The starting design is a 115-residue nanobody directed at the large ribosomal subunit protein bL21 from Nitrospiria, and it has no well-defined position on that target. All structures and effects on binding described here come from computation rather than measurement. Residues are numbered sequentially along each chain, not by an antibody convention.

The target sequence is: MYAIIENGGHQHKVSPGDTIKVQKIEAENGKEVSLDRVILVADGEHISVGDPFIKNALVKAEMLGNEKAEKALIFKKKPRKGHKKLRGHRQNYTALKITDIVIGG

The starting nanobody is: EVQLVESGGGLVQAGESLRLSCAASGSIGPFIAAGWYRQPPGKQREGVAAITHMGLTFYAESVKGRFAISKANAKNTVYLQMNSLRPEDTAVYYCKVAYYSIPYWGQGTQVTVSS

This is the structural model for those sequences.
């Protein structure tokens, strides 16, 4: 069983047990987060496409923590690359562990 | 106004193939996802195949390996290639295309598969 969710203009394919990275969320580690912008759910026998989101579907996730971009350590080894800096922001990501895909109908 | 026009249905023998088309009439942006649904006689409408904007495809187990969904973005068209048709595939087939603002449905095209 898996779902396609929309977050911050991006689509994510998720199943229970997956870990995804999303835009930073202010929440405590271990706290449950619900993602309600579910575009599609597929469970082998049934496929549902939303209008544009499925009204009674949620993707539940556990907050694992906020992380900086993986390339932060790599950039320290090559800091002079043409003044390659993130213009105007530091990209922080929240890691979520997908725990369940819930369909209320 | 956007309208979805379905075509390609008809009466065929078991084992034969049909290709359904769902064309959008009008200028529309990229869809979020599109799908084909079918409603067998006396039963509820069920999802058969779906494709996302990213091009990921999904199939009901009953049609996996026999049906193929695809899209032609330049033509605003979604296709369903149906191979190795069986009598239980008999249904009205509906196209659904979801955009950020509202979803659109086609009017349905009948597919009848005789033994």

The first variant changes phenylalanine 58 to leucine in the binder's CDR2. With the starting design unplaced, the phenylalanine has no assignable contacts. The mutation is computed to be favorable, and this variant becomes the working design. Leu58 lies against the target's strand residues Ile4, Lys13, Leu40, Val41 and Ala42, a largely nonpolar patch that probably accommodates an aliphatic side chain more easily than a rigid ring.

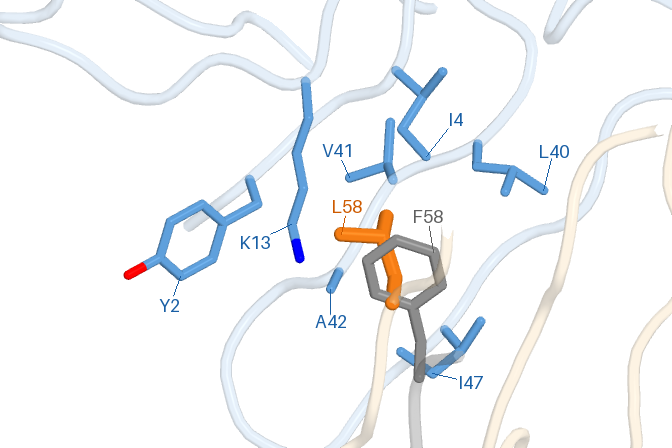
Phenylalanine 58 to leucine, with the old side chain in gray, the new one in orange, and target residues including Ile4, Lys13 and Leu40 in blue. Each close-up shows one of several predicted models, with close polar atoms joined by dashes; the discussion ignores those that don't recur across predictions.

Isoleucine 51 to leucine, leucine 56 to isoleucine and proline 103 to leucine are then made together. Ile51 grazes target Leu40, Leu56 rests on target Ile4 and Gln11, and Pro103, in CDR3, meets target Asp51. Predicted binding is much weaker. The nanobody can no longer be placed reliably, and the loss cannot be traced to any one mutation.

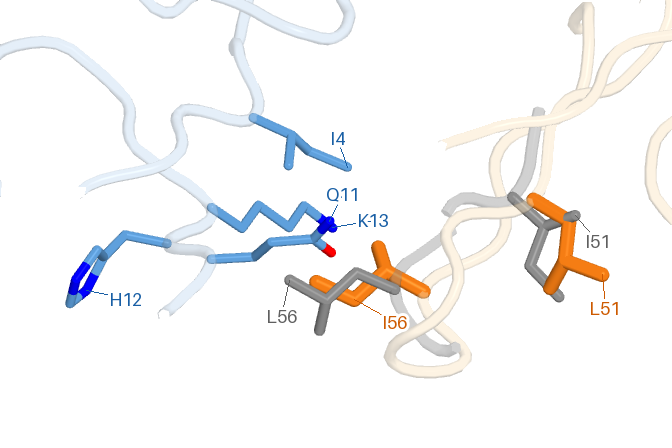
Leucine 56 to isoleucine and isoleucine 51 to leucine, with target Ile4, Gln11, His12 and Lys13.

Another combination takes leucine 56 to phenylalanine and, in CDR3, alanine 98 to valine and isoleucine 102 to arginine. Leu56 contacts target Ile4 and Gln11, Ala98 just reaches target Gly50, and Ile102 has no lasting partner. The set is predicted to be advantageous, and all three mutations enter the working design. Phe56 adds target Lys13 to its contacts, Val98 meets target Asp51 and Pro52, and Arg102 remains unengaged. Elsewhere, binder Leu58 gains target Ile47, while packing on target Leu40 by binder Ala33 and hydrogen bonds to target Val49 and Lys13 disappear. The larger side chains at 56 and 98 plausibly bury more surface, although neither is tested alone.

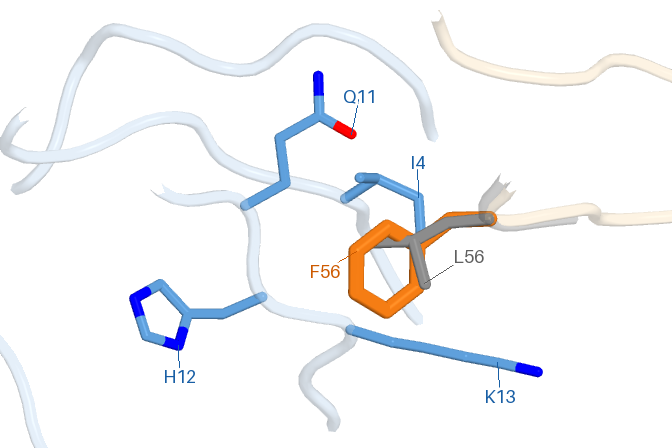
Leucine 56 to phenylalanine, beside target Ile4, Gln11, His12 and Lys13.

Isoleucine 51 to threonine alters a CDR2 residue that only brushes target Leu40. Predicted binding is essentially unchanged, and isoleucine stays. Threonine makes the same marginal contact, suggesting that this side chain contributes little to the interface.

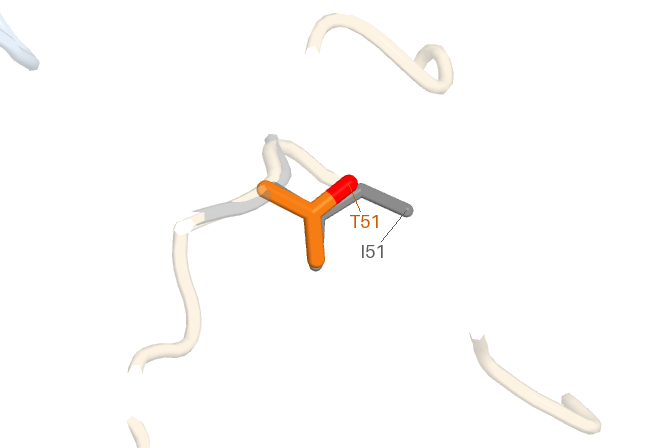
Isoleucine 51 to threonine, with no target residue near enough to draw.

The next variant combines alanine 50 to histidine, leucine 58 to phenylalanine and proline 103 to tryptophan. Ala50, in CDR2, sits on target Leu40; Leu58 covers target Tyr2, Leu40, Val41, Ala42 and Ile47; and Pro103 touches target Asp51. By the model, this variant is far less likely to bind, and it has no dependable placement. Enlarging three contact residues may crowd the interface, but their separate effects are unknown.

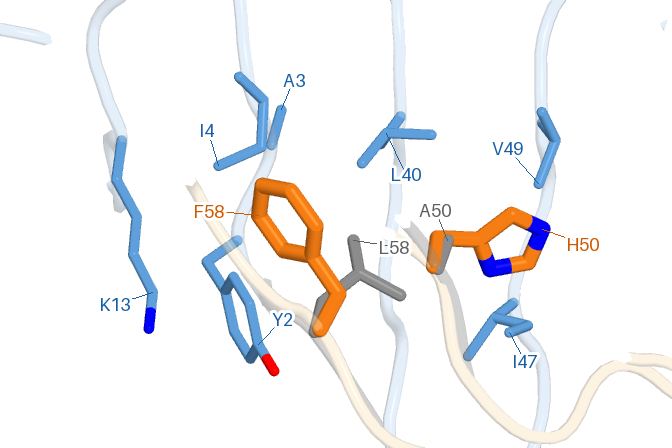
Leucine 58 to phenylalanine and alanine 50 to histidine, laid onto the earlier design's pose, with target residues including Ile4, Leu40, Ile47 and Val49.

In CDR2, histidine 53 to tyrosine replaces a residue in light contact with target Gln11. The mutation is predicted to be tolerated, without benefit, and is not kept. Tyrosine touches Gln11 just as lightly, as might be expected at the rim of an interface.

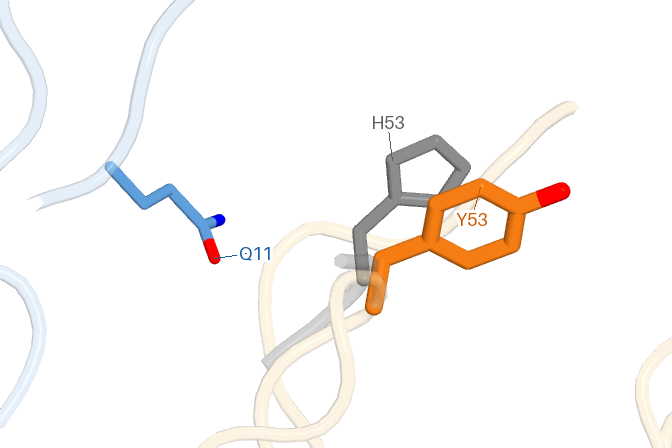
Histidine 53 to tyrosine, near target Gln11.

Tyrosine 99 to tryptophan enlarges a CDR3 ring that skims target Pro52. The computed effect is neutral, so the working design retains tyrosine. Tryptophan still only skims Pro52, and binder Leu58 loses target Ile47; the larger ring apparently finds no further surface to cover.

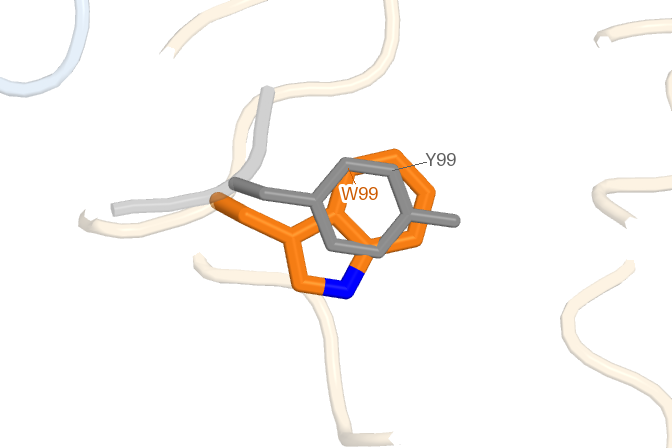
Tyrosine 99 to tryptophan, with no target residue within drawing range.

In CDR1, alanine 33 to leucine lengthens a side chain lying just within reach of target Ile39, Leu40 and Val49. This variant is expected to be a much weaker binder. It settles into no clear position, perhaps because the space among these residues admits a methyl group but not a leucine, however well their hydrophobicity matches.

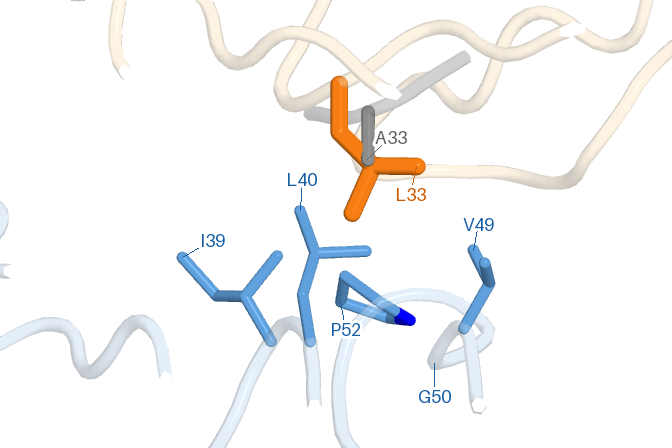
Alanine 33 to leucine, with target residues including Ile39, Leu40 and Val49.

Threonine 52 to leucine replaces a CDR2 residue that lies against target Ile4, Gln11 and Leu40 and hydrogen-bonds to Gln11. The mutation is computed to be strongly unfavorable. Of those partners Leu52 keeps only Ile4, and the nanobody shifts. Backbone hydrogen bonds now link binder Ile32, His53 and Met54 to target Gln11, but binder Ala50, Phe56 and Leu58 part from target Leu40, Gln11 and Ala42, respectively. The new bonds seem a poor exchange for the original close fit.

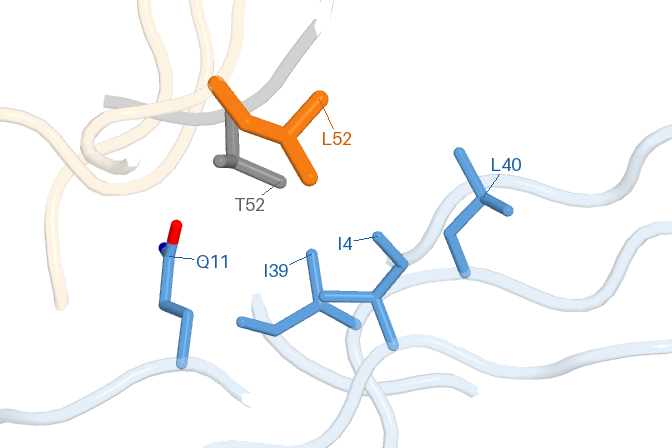
Threonine 52 to leucine, among target Ile4, Gln11, Ile39 and Leu40.

Threonine 52 to isoleucine starts from the same packing and hydrogen bond, preserving the branch at the beta carbon while removing the hydroxyl. It is predicted to be severely damaging, and no reliable binding arrangement remains. Branching alone is evidently insufficient; the site probably needs threonine's small size, its hydroxyl, or both.

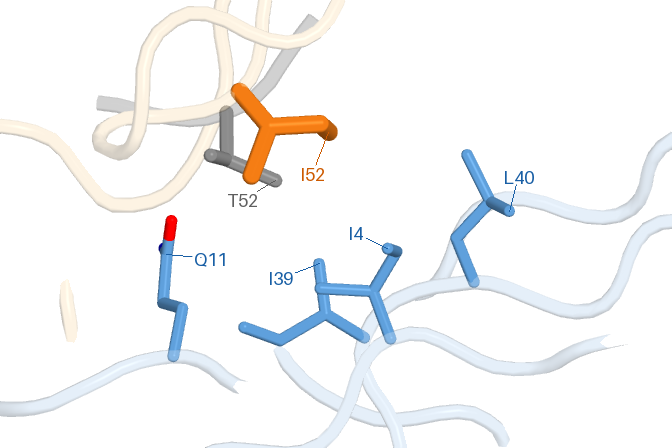
Threonine 52 to isoleucine, among target Ile4, Gln11, Ile39 and Leu40.

Tyrosine 59 to arginine puts a charge at a CDR2 position with glancing contacts to target Tyr2, Gly44 and Ile47. By the model, the variant is about as likely to bind as the working design, which stands. Arginine makes the same faint contacts, so side-chain identity appears to matter little here.

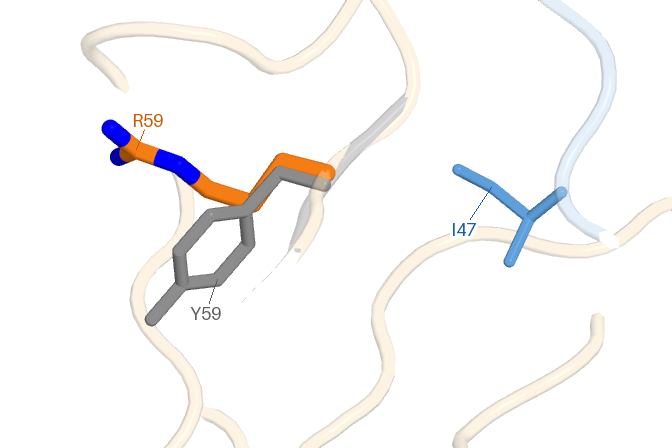
Tyrosine 59 to arginine, near target Ile47.

Alanine 50 to valine adds two methyl groups to the residue seated on target Leu40. Predicted binding is far weaker. Val50 meets target Val49 instead, binder Thr52 loses its packing against target Gln11 and Leu40, and binder Ala60 leaves target Glu45, although binder Ile32 gains a backbone hydrogen bond to Gln11. Even this modest bulk seems to push neighboring residues off the target.

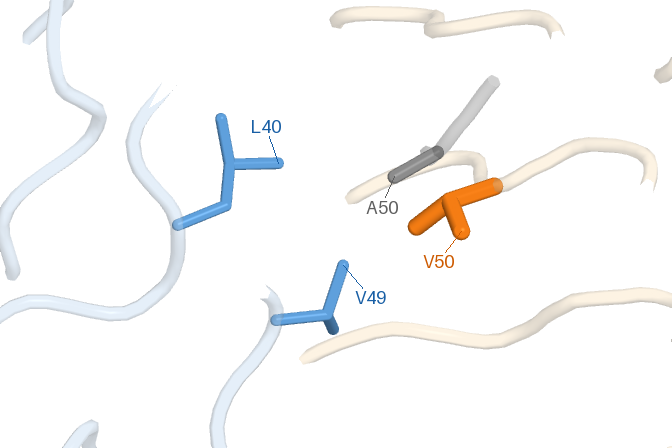
Alanine 50 to valine, with target Leu40 and Val49.

Alanine 50 to tyrosine puts an aromatic ring in place of that same contact with target Leu40. The mutation is computed to be unfavorable, though less so than valine. Tyr50 reaches target Ile47 and Val49, and binder Ile32 and Met54 gain backbone hydrogen bonds to target Gln11, but binder Thr52 and Ala60 suffer the same losses as before. The ring's reach may partly repay the disruption, yet alanine remains the best fit tried.

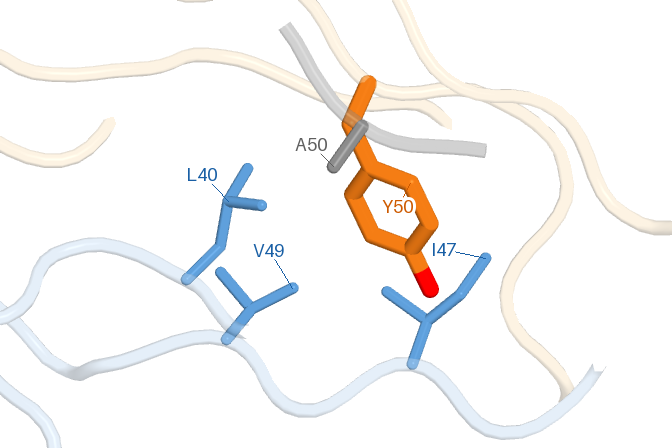
Alanine 50 to tyrosine, with target Leu40, Ile47 and Val49.

Leucine 58 to isoleucine moves the branch point of the side chain covering target Tyr2, Leu40, Val41, Ala42 and Ile47. The variant is expected to be a stronger binder and becomes the working design. Ile58 holds all those partners except Val41, and binder Lys96 loses a hydrogen bond to the backbone of target Val49. These contacts do not explain the gain, which may reflect a subtler match of shape.

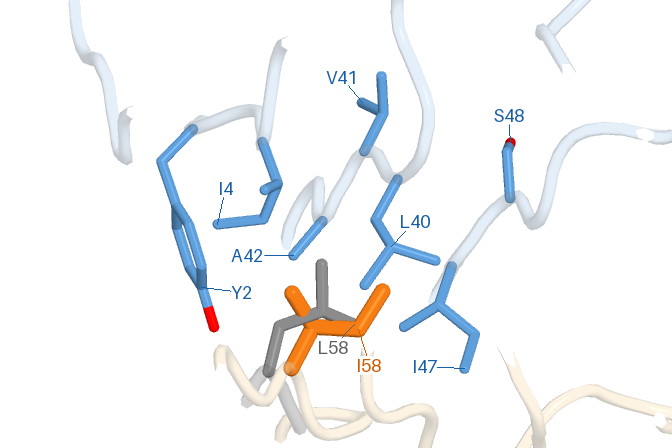
Leucine 58 to isoleucine, with target residues including Tyr2, Leu40, Ala42 and Ile47.

Isoleucine 32 to phenylalanine changes a CDR1 residue resting on target Ile39 and Pro52. Predicted binding is stronger, and the mutation is carried forward. Phe32 keeps both partners and extends to target Phe53, while binder Ile58 picks up target Ile4 and Val41. Aromatic rings pack well against proline and against one another, which probably suits this target loop.

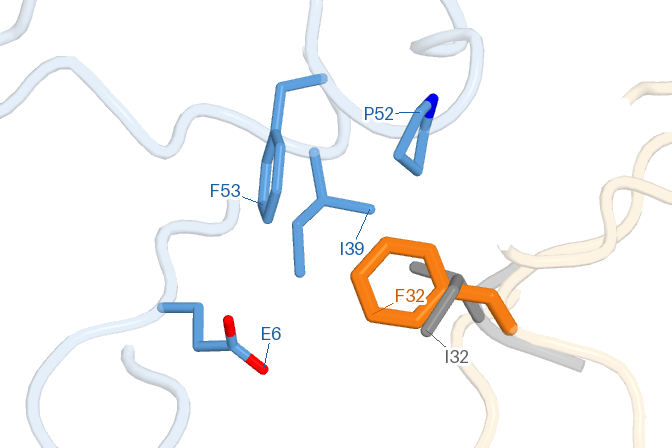
Isoleucine 32 to phenylalanine, with target Glu6, Ile39, Pro52 and Phe53.

With Phe32 in place, isoleucine 58 to leucine revisits a residue that now spans target Tyr2, Ile4, Leu40, Val41, Ala42 and Ile47. The reversion is predicted to be damaging, so isoleucine stays. Leu58 trades Ile47 for target Lys13, and the backbone hydrogen bond between binder Tyr59 and target Tyr2 is lost. Binder Tyr37 and Lys96 gain contacts with target Val49, and binder Glu46 is no longer close to the like-charged target Glu45, but these changes apparently do not compensate. The preference for isoleucine thus holds in both backgrounds.

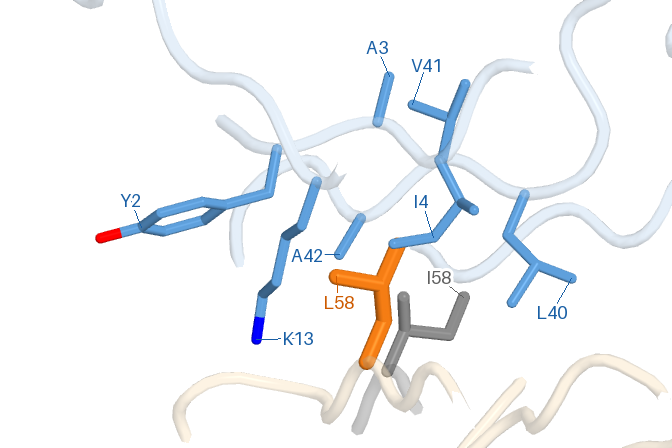
Isoleucine 58 to leucine, with target residues including Tyr2, Ile4, Lys13 and Leu40.

Threonine 52 to serine, valine 98 to alanine and proline 103 to alanine shorten three side chains at once. Thr52 contacts target Ile4, Ile39, Leu40 and its hydrogen-bond partner Gln11; Val98 lies on target Asp51 and Pro52; and Pro103 touches Asp51. Together the mutations are computed to be highly unfavorable. Ser52 keeps the hydrogen bond but none of the packing, Ala98 keeps only Pro52, and Ala103 still meets Asp51. Binder Ile58 loses target Val41, while binder Phe32 and Tyr37 gain contacts with target Glu6 and Val49, respectively. Lost packing is a likely cause, though no single mutation can be blamed.

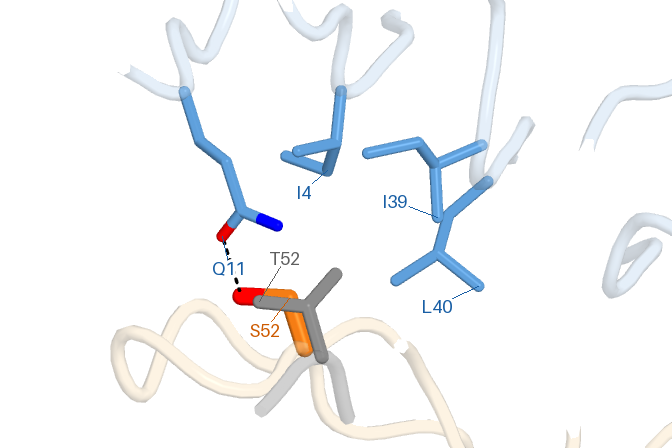
Threonine 52 to serine, among target Ile4, Gln11, Ile39 and Leu40.

Proline 103 to tyrosine alters the CDR3 contact with target Asp51 on its own. Predicted binding is about the same, and proline is retained. Tyrosine also rests on Asp51, suggesting that this position has room for quite different shapes.

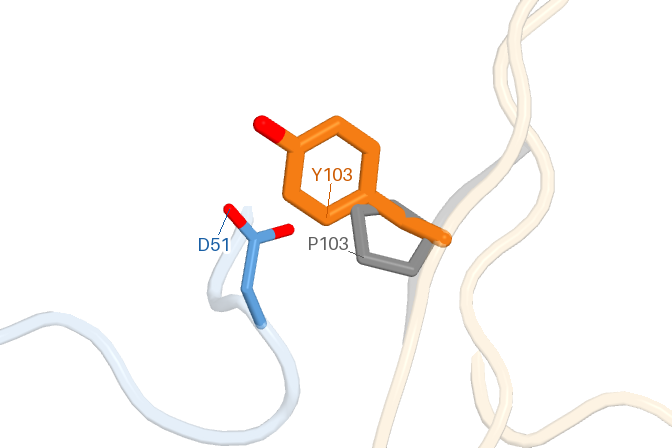
Proline 103 to tyrosine, beside target Asp51.

The best design overall carries isoleucine 32 to phenylalanine, leucine 56 to phenylalanine, phenylalanine 58 to isoleucine, alanine 98 to valine and isoleucine 102 to arginine. It is expected to be a far stronger binder than the starting nanobody, and its interface is predicted with confidence.

Its sequence is: EVQLVESGGGLVQAGESLRLSCAASGSIGPFFAAGWYRQPPGKQREGVAAITHMGFTIYAESVKGRFAISKANAKNTVYLQMNSLRPEDTAVYYCKVVYYSRPYWGQGTQVTVSS

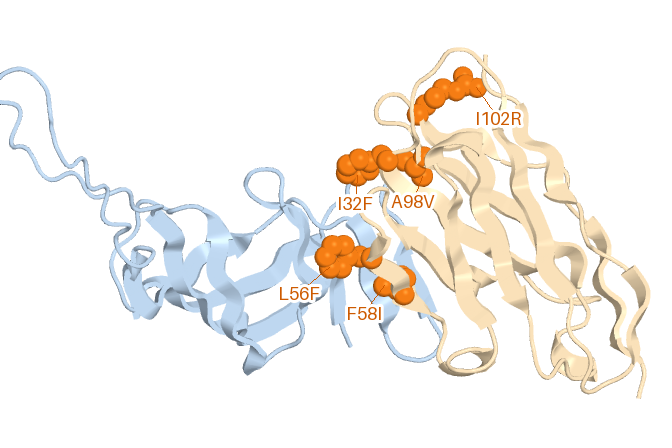
The whole final complex, with the target in pale blue, the binder in pale orange, and side chains that differ from the start as orange spheres.

The predictions favor a binder whose CDR2 fits closely against the target's nonpolar strand surface around Ile4 and Leu40. Binder position 58 does best with an aliphatic side chain, isoleucine ahead of leucine and leucine ahead of phenylalanine. Position 50 favors a small alanine over Leu40, and position 52 a threonine, which combines compact packing with a hydrogen bond to target Gln11. On the target loop from Asp51 to Phe53, an aromatic residue at binder position 32 is favored. Binder Phe56 on the strands and Val98 on the loop extend the packing, although their benefit is seen only jointly with Arg102. Polar contacts complete the modelled interface: binder Lys96 forms a salt bridge with target Asp51, and binder Tyr59, Glu61 and Ser62 hydrogen-bond to target Tyr2, Gly44 and Glu45, respectively.

The predictions argue against added bulk at binder positions 33 and 50, larger nonpolar residues at 52, and shrinking 52, 98 and 103 together. The single substitutions tried at 51, 53, 59, 99 and 103 make little difference. Added hydrophobic surface is favored where it can reach an uncovered part of the target while leaving the small, closely fitted residues in place.